# Side-chain changes in a nanobody against a DUF2591 protein

The target is a DUF2591 domain-containing protein from an unclassified Stenotrophomonas.

Target sequence: MNATHHLVNDRQALEEKARRAVWETGDWLTAAQIIALAEMSDYPLRVQPDVWKKKGIIFAIQRGGAEYFPGYGLDHADGFRPTLAMSRVTRILAPHRDCWGMALWFGTGNRLLDGLCPQDLLELEPNNVIAAALALAKP

Starting nanobody, numbered sequentially along the chain: QLQLVESGGGLVQAGGSMRLSCAASGSIDRDLNGWHRQAPGKQRELVAAILKRWTAYDDSVKGRFTISRDNTKNTVYLQMNSLKVEDTAVYYCARLNDETDVFDYWGQGTQVTVSS

Computed backbone of the complex, before any changes:
């Protein structure tokens, strides 16, 4: 009884520390912020981040009563729309991880990426990040 | 409560440069801040916005204006180069309000006048 309860508390404390680290290192944006930036881009189409989330091409996390999208998955040159790589990784991970699970995967060092975080390589090495996601999705 | 105070406006000759400052009473690290302008008889328009490492500009100012910020001073800047008479306006600093999805926390504005 006490040992099981102690292990649950330790896991919760470690997860909270990891979530804080991901929050502090990520480029987290609200839907309103994405829309405002996109309206000034070369592609002035109205964007609907909630529709992107519903279609599974990007994820969002909940923090402090608000919803945040990962800025590292958005393409500045394409009206702040999700990149193809972000869409592919999101679809690969979604059956296996909730939204915070995906955020933690992107924000934590990955052995298949030489200890680098997927979020830091998504733009520069998209195929390597996709391959790392595929490896995680297979048991 | 967040307060924003603009400064740095004045009279400048066409082709000249000017830097506007927007001092915030609190942290701006996670805020989308925008510089807006309102010319006589026109609607207020957003000309530049900054959030973390991302910036965005209206086409009329691209390549001439640069928005930046200093998080240690809680200050947003607008560097205006190659100024044109058309840039004459009252310039306002504002922050996007995440609850209402509109820019708010407006200051009094600072007048920029570009003479030919």
């Amino acid at each position: 009884m006490n040992a099981t309860h102690h292990l649950v508390n330790d896991r919760q404390a470690l997860e909270e520390k990891a979530r804080r680290a991901v929050w502090e290192t990520g480029d987290w944006l609200t839907a309103a912020q994405i829309i405002a930036l996109a309206e000034m881009s070369d592609y002035p189409l109205r964007v609907q981040p909630d529709v992107w989330k519903k279609k599974g091409i990007i994820f969002a996390i909940q923090r402090g009563g608000a919803e945040y999208f990962p800025g590292y998955g958005l393409d500045h040159a394409d009206g702040f729309r999700p990149t193809l790589a972000m869409s592919r990784v999101t679809r690969i991970l979604a059956p296996h991880r909730d939204c915070w699970g995906m955020a933690l995967w992107f924000g934590t060092g990955n052995r298949l990426l030489d200890g680098l975080c997927p979020q830091d390589l998504l733009e520069l090495e998209p195929n390597n990040v996709i391959a790392a996601a595929l490896a995680l999705a297979k048991p | 409560q967040l307060q924003l105070v603009e400064s740095g406006g004045g009279l400048v000759q066409a082709g000249g440069s000017m830097r506007l400052s927007c001092a915030a009473s609190g942290s701006i690290d996670r805020d989308l801040n925008g510089w807006h302008r309102q010319a006589p008889g026109k609607q207020r328009e957003l000309v530049a916005a900054i959030l973390k490492r991302w910036t965005a500009y209206d086409d009329s100012v691209k390549g001439r204006f640069t928005i930046s910020r200093d998080n240690t001073k809680n200050t947003v800047y607008l560097q205006m180069n190659s100024l044109k008479v058309e840039d004459t306006a009252v310039y306002y600093c504002a922050r996007l309000n995440d609850e209402t999805d509109v820019f708010d926390y407006w200051g009094q504005g600072t007048q920029v006048t570009v003479s030919s």

Nothing here is measured; structures and binding effects alike are computational predictions.

## p.Asp98Asn

Problem: Binder Asp98, in CDR3, grazes target Thr30 and Gln33. Is an asparagine variant predicted to strengthen or weaken binding?

Solution: Neither; predicted binding stays about the same, and the start remains the current lead. The charge may be dispensable, though this variant cannot be placed reliably.

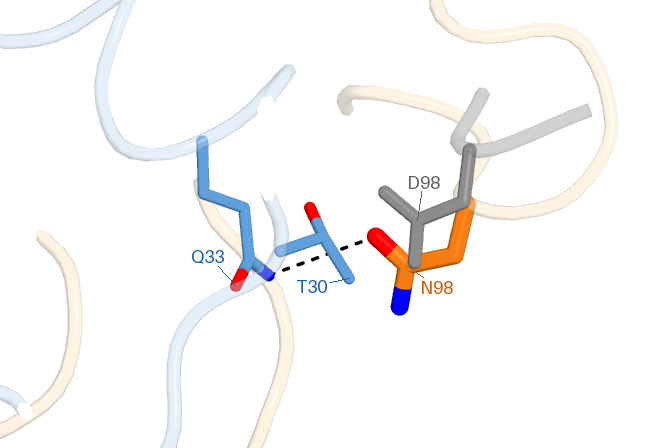
Close-up of p.Asp98Asn, with the old side chain gray, the new one orange, and target Thr30 and Gln33 blue. Each close-up shows one of several predicted models, with close polar atoms joined by dashes; a bond that most other predictions lack is treated as absent in the text.

## p.Asp98Glu

Problem: Glutamate lengthens the same binder side chain beside target Thr30 and Gln33. Might this variant bind more poorly?

Solution: No; predicted binding is similar, so Asp98 stays. Glutamate hydrogen-bonds to both target residues, perhaps gaining only what it loses in flexibility and hydration.

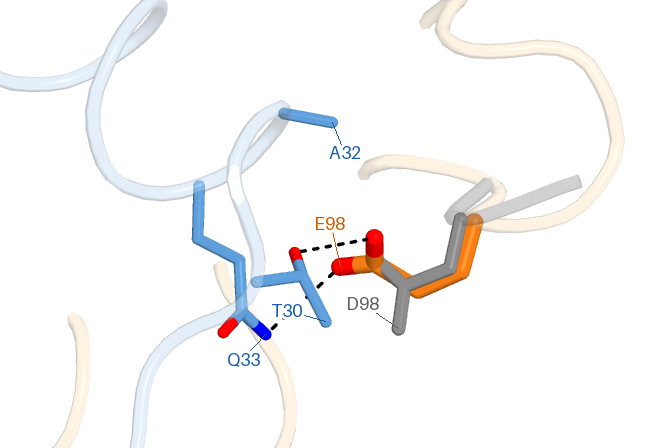
p.Asp98Glu with target Thr30, Ala32 and Gln33.

## p.Arg53His

Problem: Binder Arg53, in CDR2, forms a salt bridge with target Asp27. With histidine here, does the nanobody bind more or less avidly?

Solution: Less avidly, by prediction. No dependable pose emerges, but histidine, shorter and mostly neutral, probably cannot maintain the bridge.

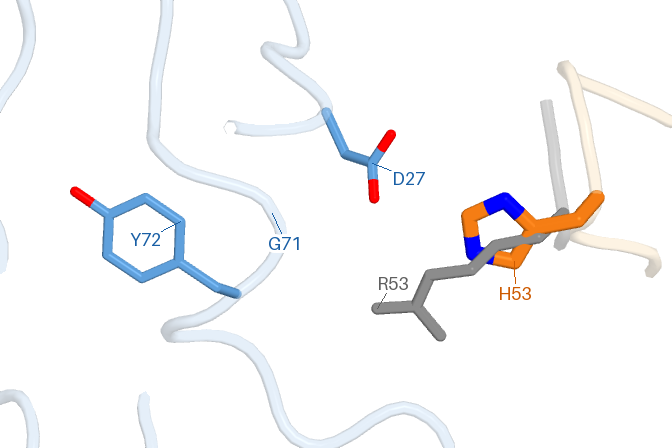
p.Arg53His with target Asp27, Gly71 and Tyr72.

## p.Leu32Ile

Problem: Binder Leu32, in CDR1, rests against the target's helical Gln33 and Leu37. Does isoleucine compromise recognition?

Solution: Yes, predicted recognition suffers. The new contacts are uncertain; branching nearer the backbone may fit the helix poorly.

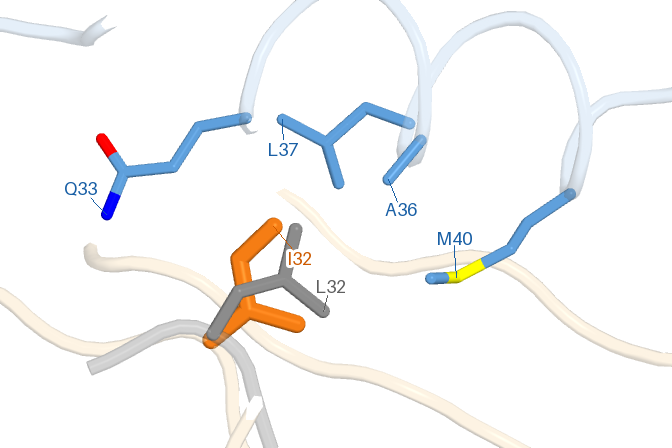
p.Leu32Ile with target Gln33, Ala36, Leu37 and Met40.

## p.Asp98Trp

Problem: Binder Asp98 lightly brushes target Thr30 and Gln33. Would tryptophan hold the target more firmly than the current lead does?

Solution: No, less firmly in the prediction. Its placement is unresolved, but a large ring may be awkward beside these polar residues.

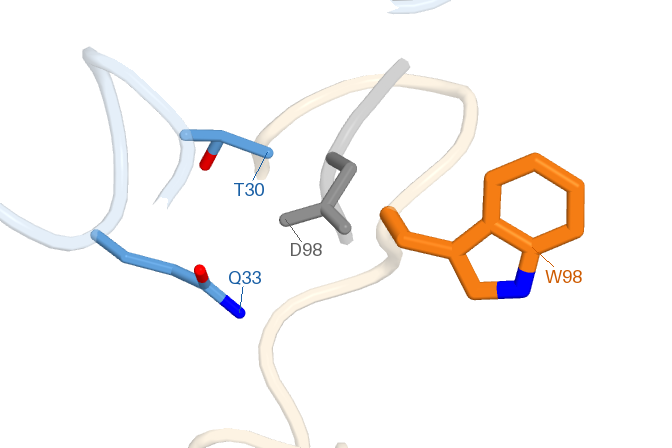
p.Asp98Trp with target Thr30 and Gln33.

## p.Trp54Phe

Problem: Binder Trp54, in CDR2, lies against target Asp27, Leu29, Gly71 and Phe80. What's the verdict on phenylalanine?

Solution: Favorable: predicted binding improves greatly, and this becomes the current lead. Phe54 keeps the same partners, while binder Ala56 gains target Leu37 and binder Asp101 loses target Ala32. The smaller ring may let CDR2 settle closer.

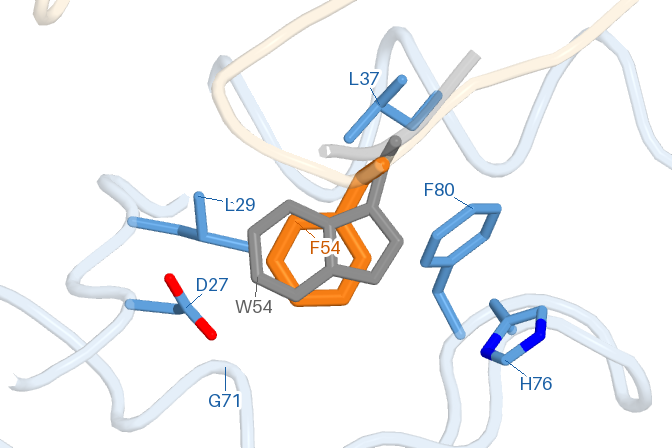
p.Trp54Phe with target Asp27, Leu29, Gly71 and Phe80.

## p.Leu32Ser

Problem: Binder Leu32 contacts target Gln33 and Leu37. Is serine predicted to strengthen or weaken binding?

Solution: To weaken it greatly, with no reliable pose. A small polar residue probably cannot replace leucine's hydrophobic packing.

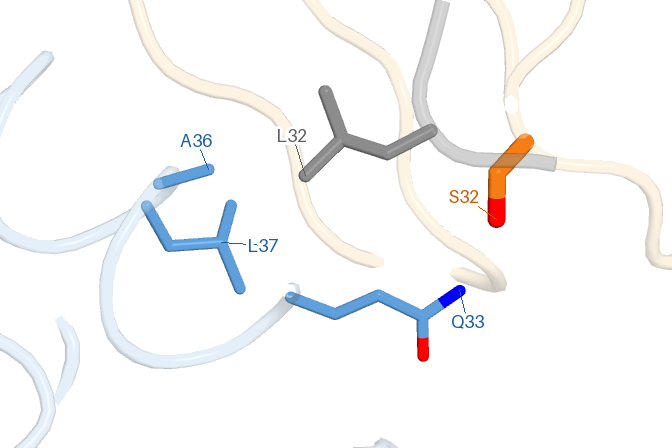
p.Leu32Ser with target Gln33, Ala36 and Leu37.

## p.Asp98Thr

Problem: Binder Asp98 now leans on target Thr30. Might a threonine variant bind more poorly?

Solution: Yes, poorer binding is expected. Threonine only skims target Thr30 and Gln33, and binder Ala56 loses target Leu37. Given the other variants here, the position may prefer modest polar side chains without branching next to the backbone.

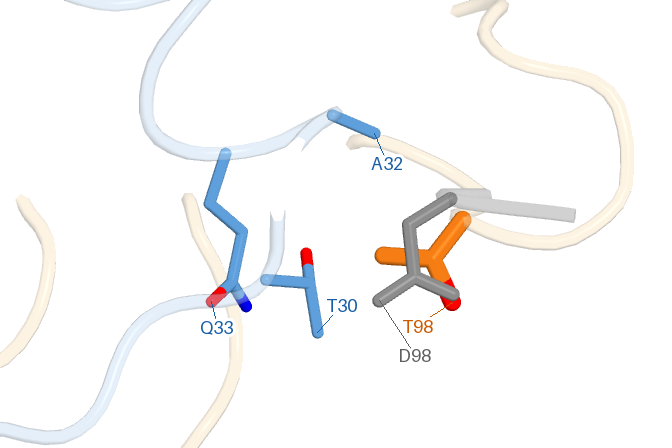
p.Asp98Thr with target Thr30, Ala32 and Gln33.

## p.Leu96Lys

Problem: Binder Leu96, in CDR3, covers the target's helical Ala32 and Gln33. With lysine here, is binding more or less avid?

Solution: Far less avid, by prediction. The pose is uncertain, but burying a charge against these uncharged residues is likely costly.

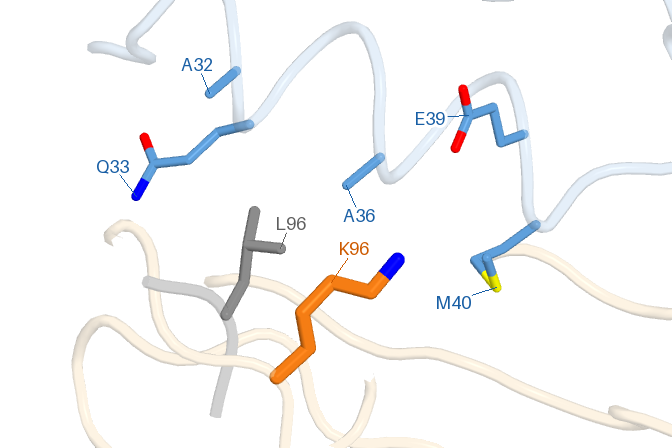
p.Leu96Lys with target Ala32, Gln33, Ala36 and Glu39.

## p.Ala56Met

Problem: Binder Ala56, in CDR2, nestles against target Leu37 and Met40. Does methionine compromise recognition?

Solution: Yes, predicted recognition suffers severely. No trustworthy pose results; methionine suits hydrophobic neighbors chemically but probably lacks room.

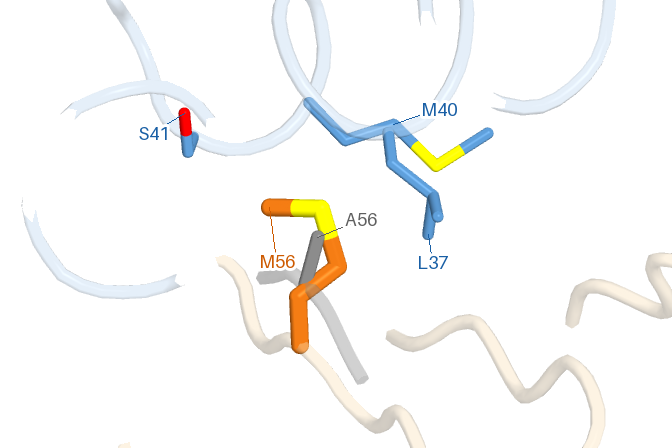
p.Ala56Met with target Leu37, Met40 and Ser41.

## p.Phe54Ser

Problem: Binder Phe54 meets target Asp27, Leu29, Gly71 and Phe80. Would serine hold the target more firmly than the current lead does?

Solution: No, far less firmly in the prediction. Its contacts cannot be assigned. Serine likely leaves empty a space that phenylalanine fills and tryptophan crowds.

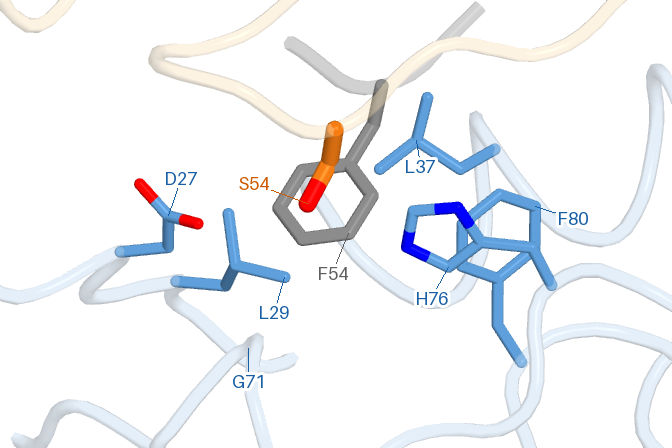
p.Phe54Ser with target Asp27, Leu29, Gly71 and Phe80.

## p.Asn33Ile

Problem: Binder Asn33, in CDR1, makes no lasting contact with the target. What's the verdict on isoleucine?

Solution: Favorable: predicted binding improves, and the change joins the current lead. Isoleucine has no consistent target partner either, so contacts do not explain the gain.

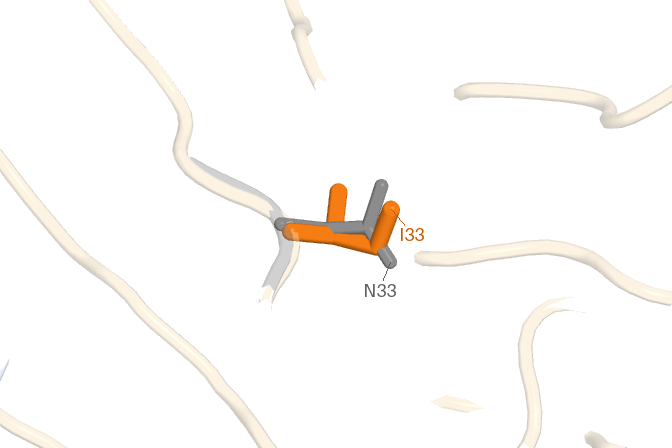
p.Asn33Ile, with no target residue near enough to draw.

## p.Lys52Leu

Problem: Binder Lys52, in CDR2, grazes the target's loop residues Asp27 and Trp28. Is leucine predicted to strengthen or weaken binding?

Solution: Neither; predicted binding stays about the same, and Lys52 remains. Leucine rests against target Asp27, possibly trading weak charge attraction for packing.

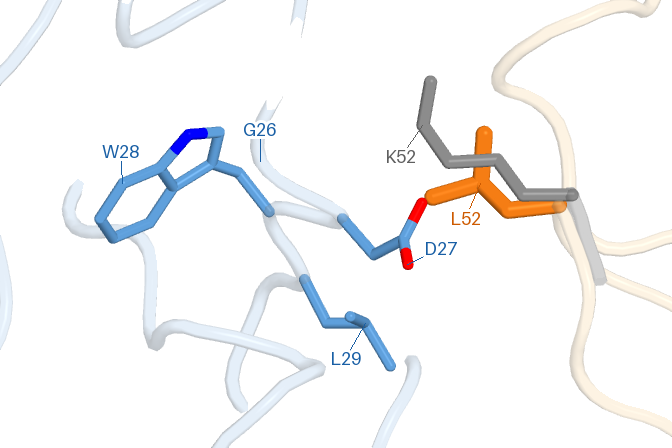
p.Lys52Leu with target Gly26, Asp27, Trp28 and Leu29.

## p.Asp101Phe

Problem: Binder Asp101, in CDR3, again touches target Ala32 in the current lead. Might a phenylalanine variant bind more poorly?

Solution: No; similar binding is expected, so Asp101 stays. The ring reaches target Ala32 and Ile35, and binder Lys52 settles against target Asp27. Extra contact need not improve a design.

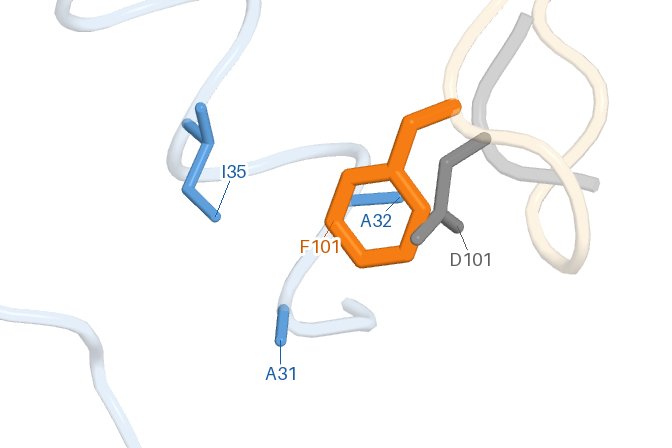
p.Asp101Phe with target Ala31, Ala32 and Ile35.

## p.Leu32Arg

Problem: Binder Leu32 sits against target Gln33 and Leu37. With arginine here, is binding more or less avid?

Solution: Far less avid, by prediction, and the pose is unsettled. Arginine probably brings too much length and charge. With isoleucine and serine also faring worse, both leucine's shape and its hydrophobicity seem to matter.

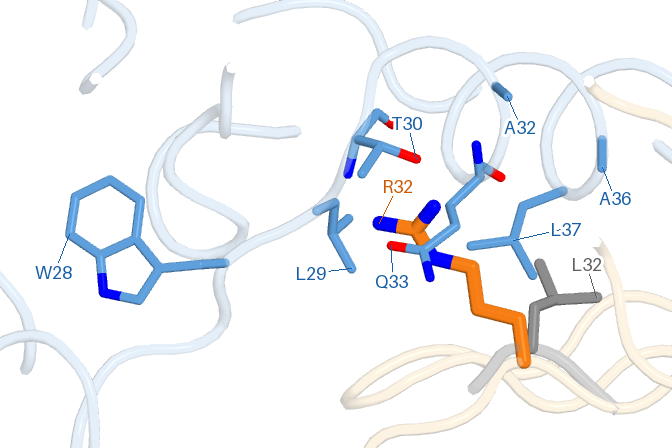
p.Leu32Arg, laid onto the earlier design's pose, with target Leu29, Gln33, Ala36 and Leu37.

## p.Leu51Val

Problem: Binder Leu51, in CDR2, contacts target Leu29 and Gln33. Would valine hold the target more firmly than the current lead does?

Solution: Yes, far more firmly in the prediction, and the change is kept. Valine retains both partners and adds target Leu37. Binder Phe54 also reaches that leucine, and binder Lys52 meets target Asp27. A shorter side chain may let the whole loop seat more snugly.

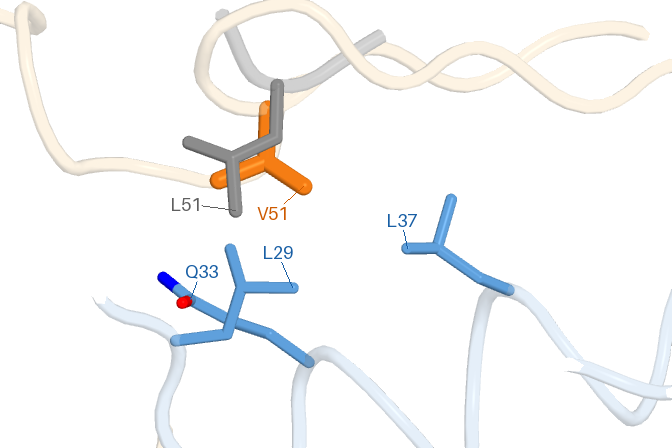
p.Leu51Val with target Leu29, Gln33 and Leu37.

## p.Lys52Leu alongside Val51

Problem: Binder Lys52 now lies against target Asp27. What's the verdict on leucine in this setting?

Solution: Neutral. Predicted binding is essentially unchanged, and Lys52 stays. Leucine makes the same contact, suggesting that positive charge is not essential here.

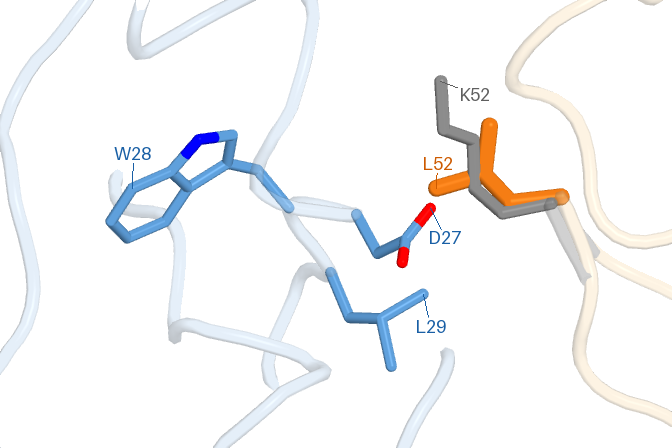
p.Lys52Leu with target Asp27, Trp28 and Leu29.

## What this target wants from a binder

The best design carries p.Asn33Ile, p.Leu51Val and p.Trp54Phe. It is predicted to bind far better than the start, through a confidently modelled interface.

Final sequence: QLQLVESGGGLVQAGGSMRLSCAASGSIDRDLIGWHRQAPGKQRELVAAIVKRFTAYDDSVKGRFTISRDNTKNTVYLQMNSLKVEDTAVYYCARLNDETDVFDYWGQGTQVTVSS

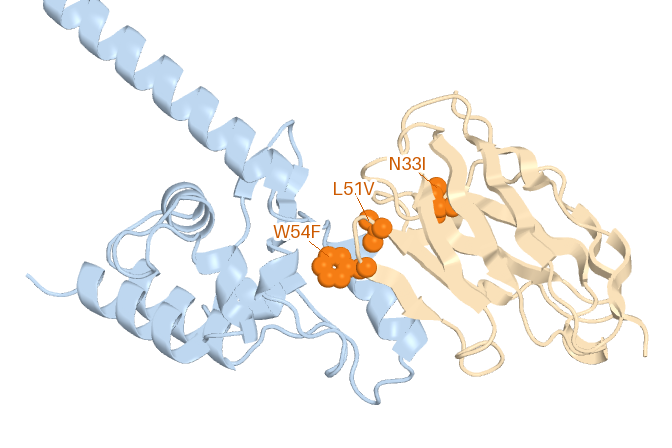
The whole final complex, with the target pale blue, the binder pale orange, and side chains that differ from the start as orange spheres.

The predictions favor closely fitted hydrophobic side chains against the target's Ala32–Met40 helical stretch and nearby Leu29 and Phe80. On the binder, that means leucine at 32 and 96, compact valine at 51, phenylalanine at 54 and small alanine at 56. They also favor binder Arg53 for its salt bridge to target Asp27, and binder Ile33 for reasons the contacts leave open.

Binder positions 52 and 101 accept the hydrophobic replacements tried without predicted gain, while 98 tolerates asparagine or glutamate but fares worse with threonine or tryptophan. Above all, the predictions argue against positive charge at 32 or 96, serine at 32 or 54, and extra bulk at 51, 54 or 56.